# Shaping a minibinder against a NUMOD4 domain-containing protein

The surface our binder covers is a patchwork of loops, short stretches of strand and a little helix, with charged side chains lying among hydrophobic ones. It belongs to a NUMOD4 domain-containing protein from Bacteroidales, and the sequence here may be one domain of that protein.

The target sequence: MEVWKDIPGFENYQISNYGNVKSLNYGRTGKTKLLKPTISGKGYLQVRLSKSGKPNALLVHRLVAMAFIQNLNNRKQINHKDENKFNNNANNLEWCDNQYNNTYNGKHNKIAKAVIQRSKAGNEIARYKSIREAERKTGIKNITITRCCKGVYKTAGGYVWEYNLTAREV

Our starting minibinder, 66 residues long: DLEPYPSAKEQAERLIRQLREAREQLGSKKAKEFDIMESAIRNSAKQGNMKALIFFGDSMVKIFSQ

Predicted complex (target, then binder):
């Protein structure tokens, strides 16, 4: 069930345990409106809240954690348990320190990534459950496939390579 | 061998196509996440911000792979 709390220091704004932020007086009209977040330079969701006529950019996950998660050990950082920086549900967040957060994220970065091989014309040729499988089957080096997926290169080995965003981990 | 690097417009079009395929498969799940990411990609393409587009391409796997 979604629960709303006031945001200290920001009159007429609320944060939910689902990671939603709303204005209770949008544009000084008295109307309630859910705020659409933007992405910070580090990939976190942020909202701009007005305080004393000045815009303030605040990180959504910090608002959620401060409102809904006890910080008994006075930790300074917040970890996303599923590594999805857009998932700011309180149940996905935990207070942590730098070392735990770095170690946790480093482990998940090693998870196999599924990829799709396409012709230059855009036709799907094959799907692979991992970049290692794609390298094994095609002989194209995994580093070049990865660079293509990231958008550093247009093609690798004459093919377009993309991450398969809906592949299930097996 | 490797092709030259894409333009910001080309990369944004690739990322938007990937998002649309994922949205088609996921239906209404993560609809807010799709909207936020698409807006971010389009804004970065307007600014020619290739660094952001590379970062978003890498991040989308973590956001939408479930």
């Amino acid at each position: 069930m979604e629960v709303w709390k006031d945001i200290p220091g920001f009159e007429n704004y609320q944060i939910s345990n689902y990671g939603n932020v709303k204005s209770l007086n949008y544009g000084r009209t008295g109307k309630t409106k859910l705020l659409k977040p933007t992405i910070s330079g580090k990939g976190y969701l942020q909202v701009r809240l007005s305080k004393s006529g000045k815009p303030n950019a605040l990180l959504v996950h910090r608002l959620v954690a401060m409102a809904f998660i006890q910080n008994l050990n006075n930790r300074k950082q917040i970890n996303h348990k599923d590594e999805n920086k857009f998932n700011n549900n309180a149940n996905n967040l935990e207070w942590c320190d730098n070392q735990y957060n770095n170690t946790y994220n480093g482990k998940h970065n090693k998870i196999a990534k599924a990829v799709i091989q396409r012709s230059k014309a855009g036709n799907e040729i094959a799907r692979y459950k991992s970049i290692r499988e794609a390298e094994r089957k095609t002989g194209i080096k995994n580093i070049t496939i990865t660079r293509c997926c990231k958008g550093v290169y247009k093609t690798a080995g004459g093919y377009v390579w993309e991450y398969n965003l809906t592949a299930r981990e097996v | 061998d490797l092709e030259p690097y894409p333009s910001a417009k080309e990369q944004a079009e690739r990322l938007i196509r990937q998002l649309r395929e994922a949205r088609e498969q996921l239906g209404s799940k993560k609809a807010k996440e799709f909207d936020i990411m698409e807006s971010a990609i389009r804004n970065s393409a307007k600014q020619g911000n290739m660094k952001a587009l590379i970062f978003f391409g890498d991040s989308m796997v973590k956001i939408f792979s479930q």

Every structure and effect you will meet is computed by a model rather than measured. Each mutant is made from the best design so far and compared with it, and all substitutions are in the binder.

## L2A/R14H/E21W

The predicted affinity of the L2A/R14H/E21W mutant, set against the starting design, comes out about even. Position 2 lies in the binder's opening loop, and positions 14 and 21 in helix 1. The model cannot place either design on the target reliably, so we have no contacts to interpret. We stay with the starting design.

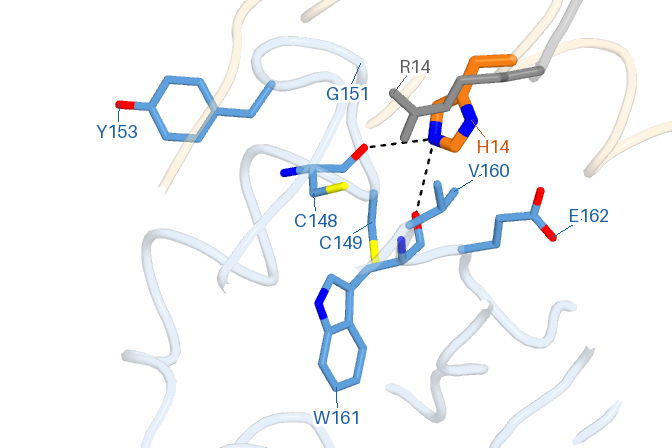
R14H, with the old side chain in gray, the new one in orange and target residues, including Cys148, Trp161 and Glu162, in blue. Here and below, any dashes link polar atoms that lie close in one sampled model; a bond that most other predictions lack is treated as absent in the text.

## P4L/G57A/S65Q

With P4L/G57A/S65Q, predicted binding improves. The binder now takes up a definite position. Its loop residues Leu4 and Gln65 form backbone-to-backbone hydrogen bonds with target Lys154 and Leu165, respectively, and Gln65 also rests against that leucine. In helix 3, Ala57 lies against target Lys150.

Alanine favors a helix more than glycine does, which may help, but we cannot divide the credit. All three substitutions are carried forward.

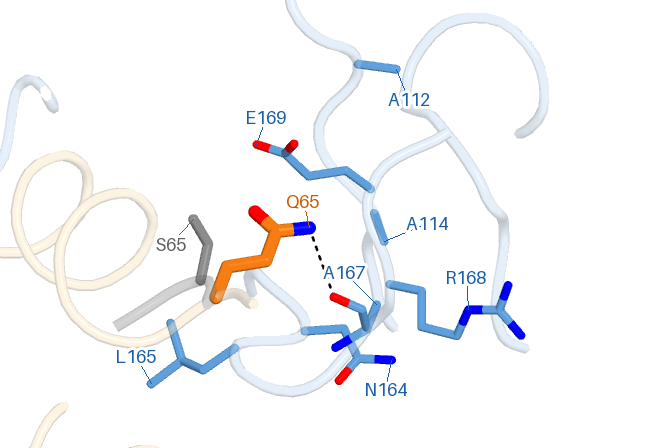
S65Q, shown with target residues including Asn164, Leu165 and Glu169.

## I54Y/F56M

In comparison to the best design so far, the binder carrying I54Y/F56M shows a predicted loss of affinity. In helix 3, Ile54 sits against target Lys150 and Val152, whereas tyrosine keeps Val152 and trades Lys150 for Gly151. Met56 still meets target Ile39, as phenylalanine does, though a flexible chain may cover it less well than a ring. Either change could be responsible, and we keep neither.

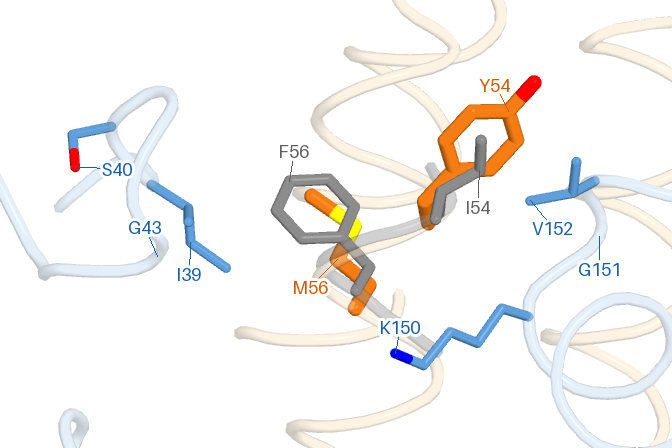
I54Y/F56M, with target residues including Ile39, Lys150, Gly151 and Val152.

## A22M/I36S

Bearing A22M/I36S, the binder is predicted to bind far less strongly. Ala22 in helix 1 fits against target Leu165, and Ile36 in helix 2 covers target Pro37, Ile39 and Phe86. The mutant has no dependable placement. Methionine may be too large for its space, or serine too small and polar for a hydrophobic patch, and both are dropped.

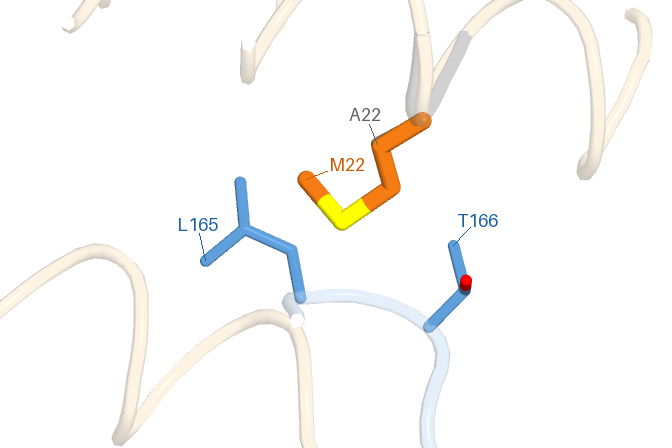
A22M, overlaid on the earlier pose beside target Leu165 and Thr166.

## R14E/L53I

Given R14E/L53I, the model expects greatly diminished binding. Arg14 in helix 1 only grazes target Cys148 and Tyr153, and Leu53 in helix 3 hardly reaches target Lys150. Such light contacts do not explain why the mutant loses its defined position. The charge reversal might matter, as might isoleucine's weaker preference for a helix. We leave both behind.

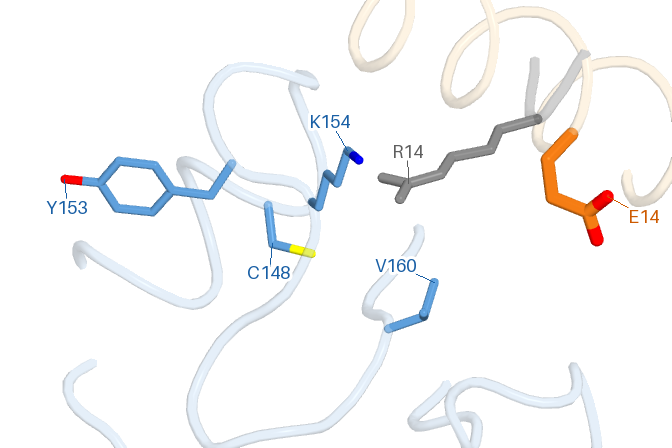
R14E, overlaid on the earlier pose with target Cys148, Tyr153, Lys154 and Val160.

## Q18Y/V61I

Per the model, Q18Y/V61I probably lowers affinity a great deal. Gln18 in helix 1 hydrogen-bonds to target Glu162, while Val61 in helix 3 nestles against target Lys113 and Tyr163. Both replacements add bulk where the proteins already meet, so crowding is plausible, although the mutant gives no trustworthy complex to inspect. Neither is kept.

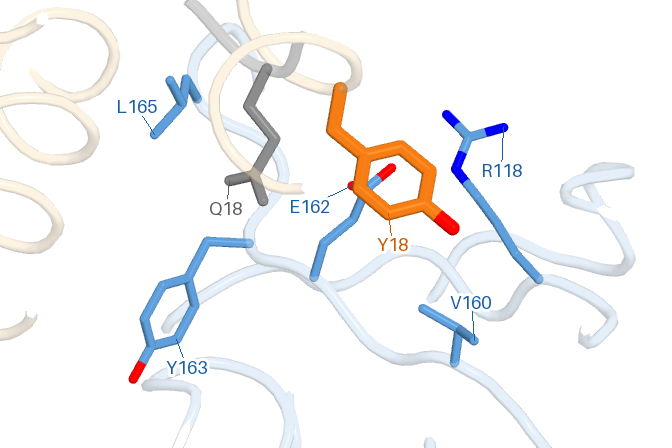
Q18Y, overlaid on the earlier pose near target Arg118, Glu162 and Tyr163.

## Y5T/R14Y/A40I

The computed affinity of Y5T/R14Y/A40I comes out behind that of the best design so far. Tyr14 gains contact with target Cys149, Gly151 and Val160 and a hydrogen bond to the Trp161 backbone. In helix 2, Ile40 keeps alanine's contact with target Ile39 and adds Phe86.

The opening loop, however, shifts. Tyr5 leans on target Tyr153, but threonine merely brushes target Val152. Binder Leu2 takes up Tyr153, while Leu4 loses its backbone bond and Pro6 leaves target Gly151 and Tyr153. These losses may outweigh the gains, and we discard the mutant.

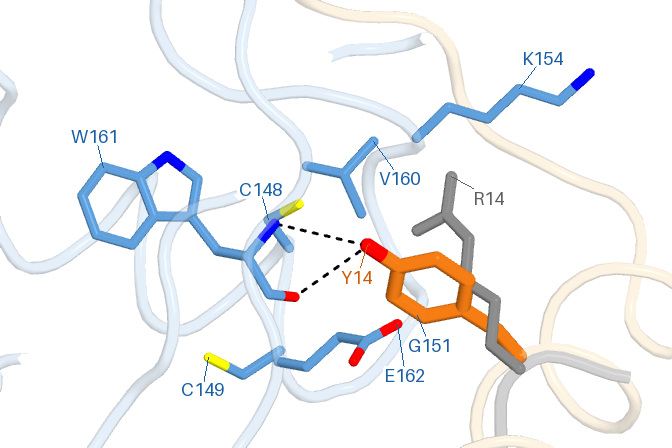
R14Y, among target residues including Cys149, Gly151, Val160 and Trp161.

## A57E/Q65M

As for A57E/Q65M, predicted binding suffers badly. A glutamate near target Lys150 sounds attractive, but binder Ala57 already touches that lysine, and a longer side chain may not fit. Methionine at 65 could in principle keep the backbone bond to target Leu165, though it gives up glutamine's polar tip. With no settled pose, the cause stays open, and both substitutions go.

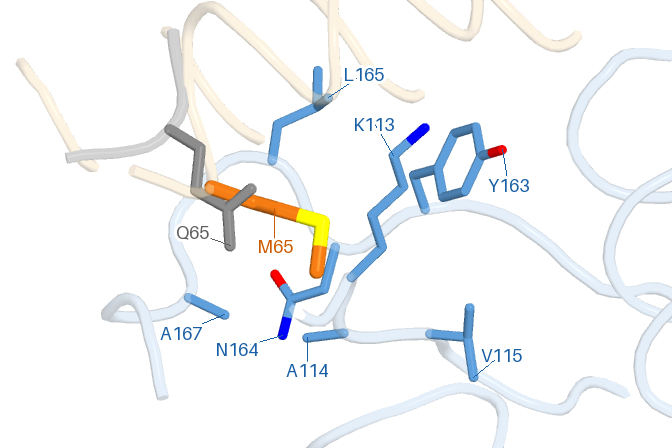
Q65M, overlaid on the earlier pose near target Lys113, Tyr163 and Leu165.

## E33T/M50R

Compared with the best design so far, the binder carrying E33T/M50R shows essentially no change in predicted affinity. In helix 2, threonine reaches target Phe86 less well than Glu33 does. In helix 3, Met50 skims target Gly151, and arginine finds no lasting partner.

The opening loop rearranges too: the backbone bond to target Lys154 passes from binder Leu4 to Glu3, and Leu2 gains contacts as Pro6 loses them. These exchanges may cancel out. We do not adopt the mutant.

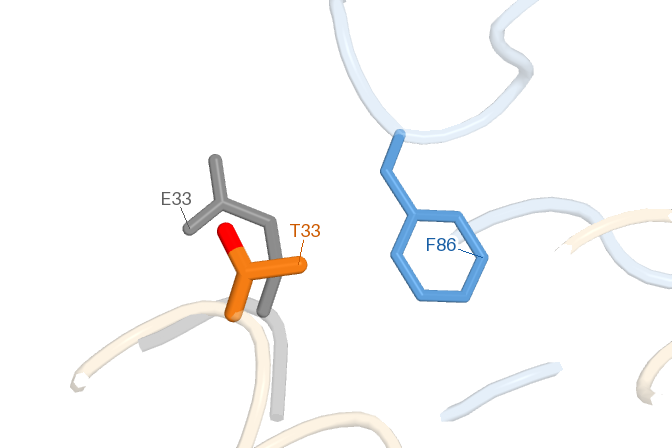
E33T, beside target Phe86.

## P6W/Q25E/M37V

With P6W/Q25E/M37V, the binder is expected to hold the target much less strongly. Pro6 in the opening loop fits against target Gly151, Tyr153 and Lys154. Gln25 in helix 1 hydrogen-bonds to target Thr166, and Met37 in helix 2 spans target Ile39 and Phe86. Three separate footholds change together, and the model can no longer seat the binder, so we cannot single one out. All three keep their earlier residues.

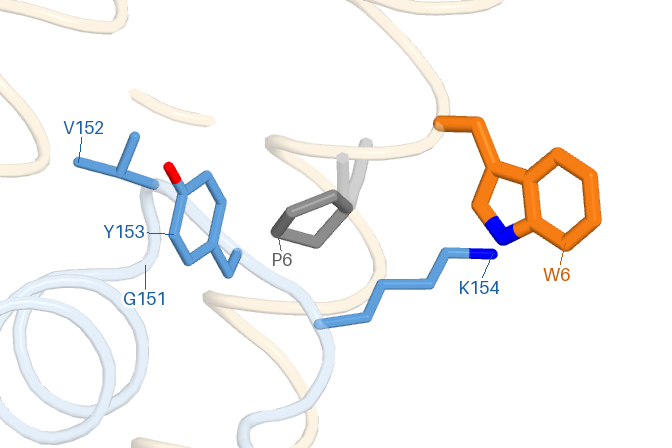
P6W, overlaid on the earlier pose with target Gly151, Val152, Tyr153 and Lys154.

## E33Q/I36V

Given E33Q/I36V, the model expects diminished binding. Both sit in helix 2. Gln33 gives up glutamate's contact with target Phe86 and only grazes target Asn84. Val36, a carbon smaller than isoleucine, retains target Pro37 and Phe86 but loses Ile39. Farther away, binder Lys62 loses its salt bridge to target Glu83. Contacts surrendered with little in return may account for the decline, and the pair is set aside.

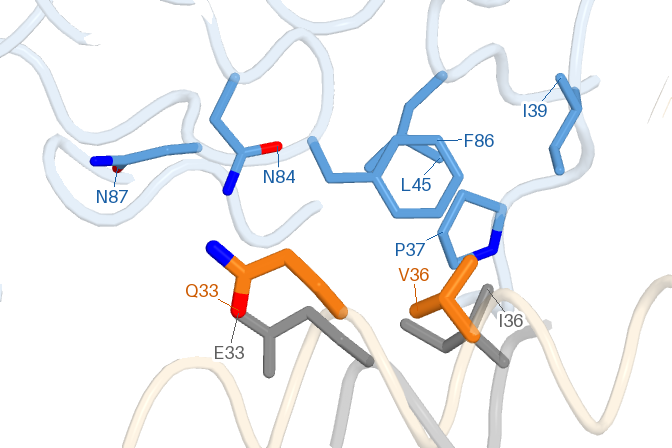
E33Q/I36V, with target residues including Pro37, Ile39, Asn84 and Phe86.

## P6T/R14L/M37Y

According to the model, P6T/R14L/M37Y probably cuts affinity sharply. Threonine removes the rigid ring that meets target Gly151, Tyr153 and Lys154, leucine strips the charge from binder position 14, and tyrosine puts a broad ring where Met37 meets target Ile39 and Phe86. Any of these might hurt, but the mutant's placement is too uncertain to tell. None is retained.

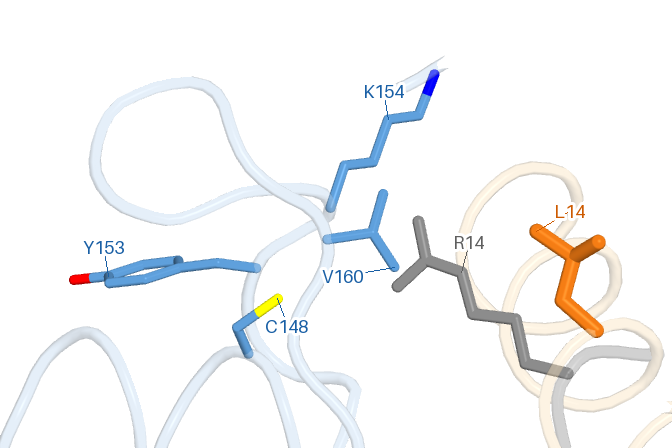
R14L, overlaid on the earlier pose with target Cys148, Tyr153, Lys154 and Val160.

## A57T/Q65W

The modelled affinity of A57T/Q65W, set against the best design so far, comes out far behind. Threonine brings a branched side chain to where Ala57 meets target Lys150, and tryptophan a large ring to where Gln65 meets target Leu165. No convincing complex emerges. As with A57E/Q65M, excess bulk at 57 is a reasonable guess, but position 65 changes both times. We keep Ala57 and Gln65.

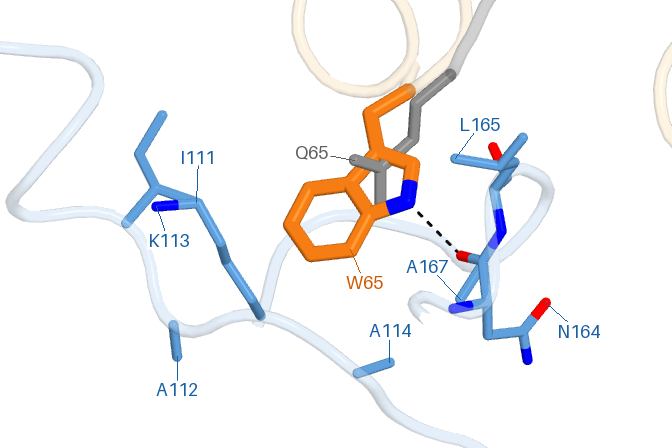
Q65W, with target residues including Lys113, Asn164 and Leu165.

## E3S/F55N

On E3S/F55N, the prediction is that binding improves. In the opening loop, Glu3 scarcely touches target Lys154, whereas Ser3 makes a backbone hydrogen bond with it. In helix 3, Phe55 lies across target Lys42, Gly43 and Lys85, while asparagine just brushes target Gly41. Binder Lys62 also loses a hydrogen bond to target Asn109.

The contacts alone do not explain the gain, though a small polar residue may suit this lysine-rich edge better than a ring. Both substitutions go forward.

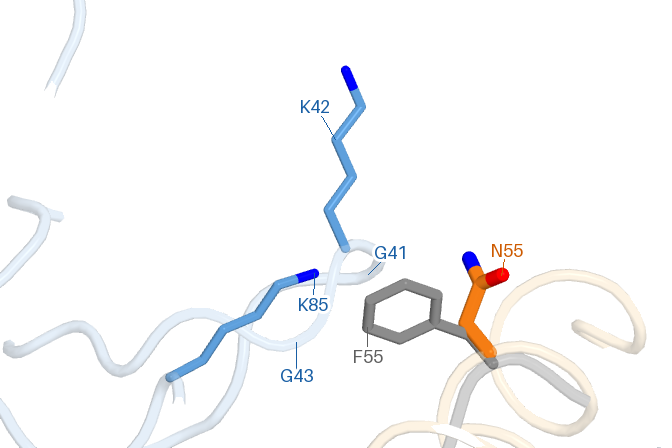
F55N, with target Gly41, Lys42, Gly43 and Lys85.

## R17L/V61I

Relative to the best design so far, the binder carrying R17L/V61I shows a large loss of predicted affinity. Arg17 in helix 1 sits near the like charge of target Arg118, but also forms a salt bridge with target Glu162. Leucine can offer neither interaction. Isoleucine enlarges Val61, which rests on target Tyr163, and the binder is left without a clear position.

Both mutants with V61I fare badly, which makes it a suspect without isolating it. We reject the pair.

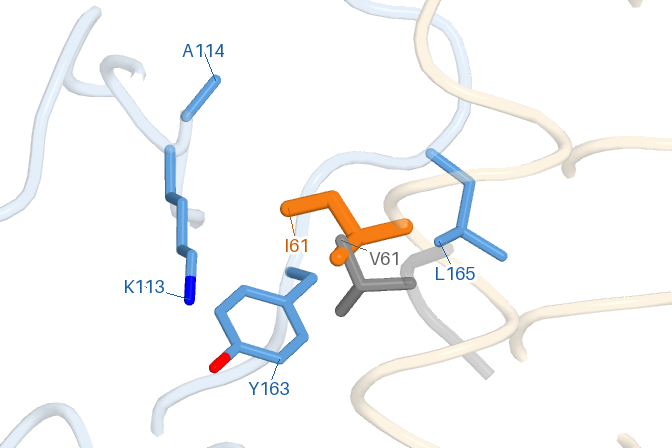
V61I, with target Lys113, Ala114, Tyr163 and Leu165.

## E33Q/F56Y

Bearing E33Q/F56Y, the binder is predicted to bind more strongly. Tyr56 in helix 3 preserves phenylalanine's contact with target Ile39, adds target Gly43 and hydrogen-bonds to the backbone of target Ser40. Gln33 lies against target Phe86, just as glutamate does. Binder Ala52 and Val61 also pick up target Gly41 and Lys113, respectively.

A ring that keeps its packing while gaining a hydroxyl is an appealing explanation, though Gln33 may contribute. We keep both.

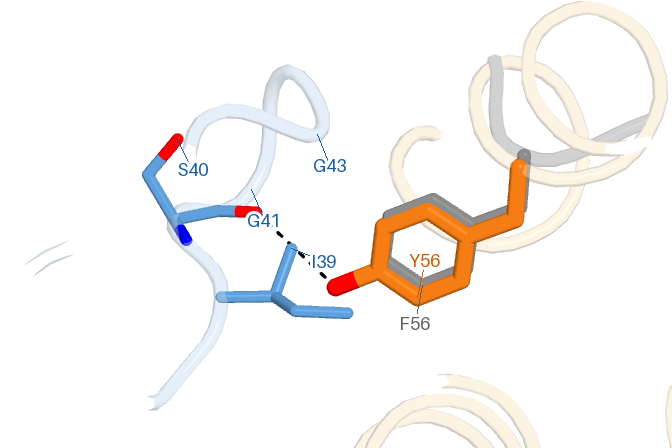
F56Y, with target Ile39, Ser40, Gly41 and Gly43.

## I36L/S39D

Given I36L/S39D, the model expects improved binding. Watch the numbers, because both chains use them. In helix 2, binder Ile36 touches target Ile39 and Phe86, while Leu36 instead meets target Lys36 and Pro37. Binder Ser39 has no consistent partner, but Asp39 forms a salt bridge with target Lys36.

Lysine has a hydrocarbon stem and a charged tip, and this pair may serve both. The two substitutions are carried forward.

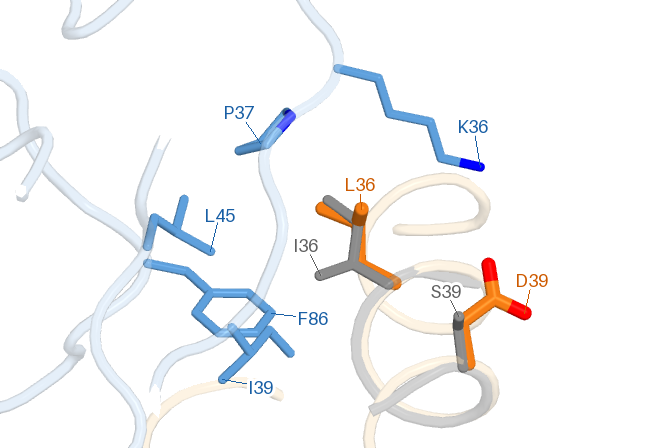
I36L/S39D, with target residues including Lys36, Pro37, Ile39 and Phe86.

## What this target wants from a binder

The best design overall carries E3S/P4L/E33Q/I36L/S39D/F55N/F56Y/G57A/S65Q. Its predicted binding is far better than that of the start, and its interface is modelled with confidence.

Its sequence: DLSLYPSAKEQAERLIRQLREAREQLGSKKAKQFDLMEDAIRNSAKQGNMKALINYADSMVKIFQQ

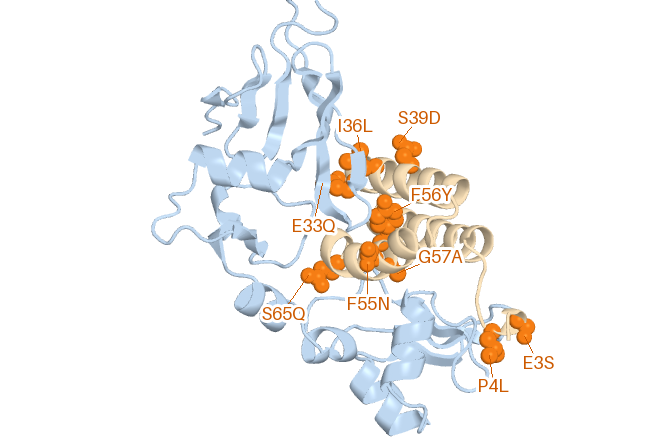
The whole final complex, with the target in pale blue, the binder in pale orange and side chains that differ from the start as orange spheres.

The predictions favor hydrophobic cover for target Pro37, Ile39 and Phe86, supplied by binder Leu36, Met37, Ala40, Tyr56 and Ile63, with the tyrosine also bonding to the target backbone. They favor complementary charges too. Binder Asp39 pairs with target Lys36, binder Glu10 with target Lys154, and binder Asp58 with target Lys113 and Lys150. Binder Arg17 answers target Glu162, and binder Lys62 answers target Glu83 and Glu169.

Near the binder's ends, Leu4 and Gln65 pair backbones with the target, while Tyr5 and Pro6 lie against target Tyr153. Helix 1 offers hydrogen-bonding side chains, Arg14 to the target backbone and Gln25 to target Thr166.

The predictions favor keeping binder Ala22, Ala57 and Val61 compact. They disfavor mutants that shrink position 36 or replace Pro6, Arg14, Arg17, Met37 or Gln65. Because the substitutions come in groups, treat each of these preferences as an inference about what this surface wants.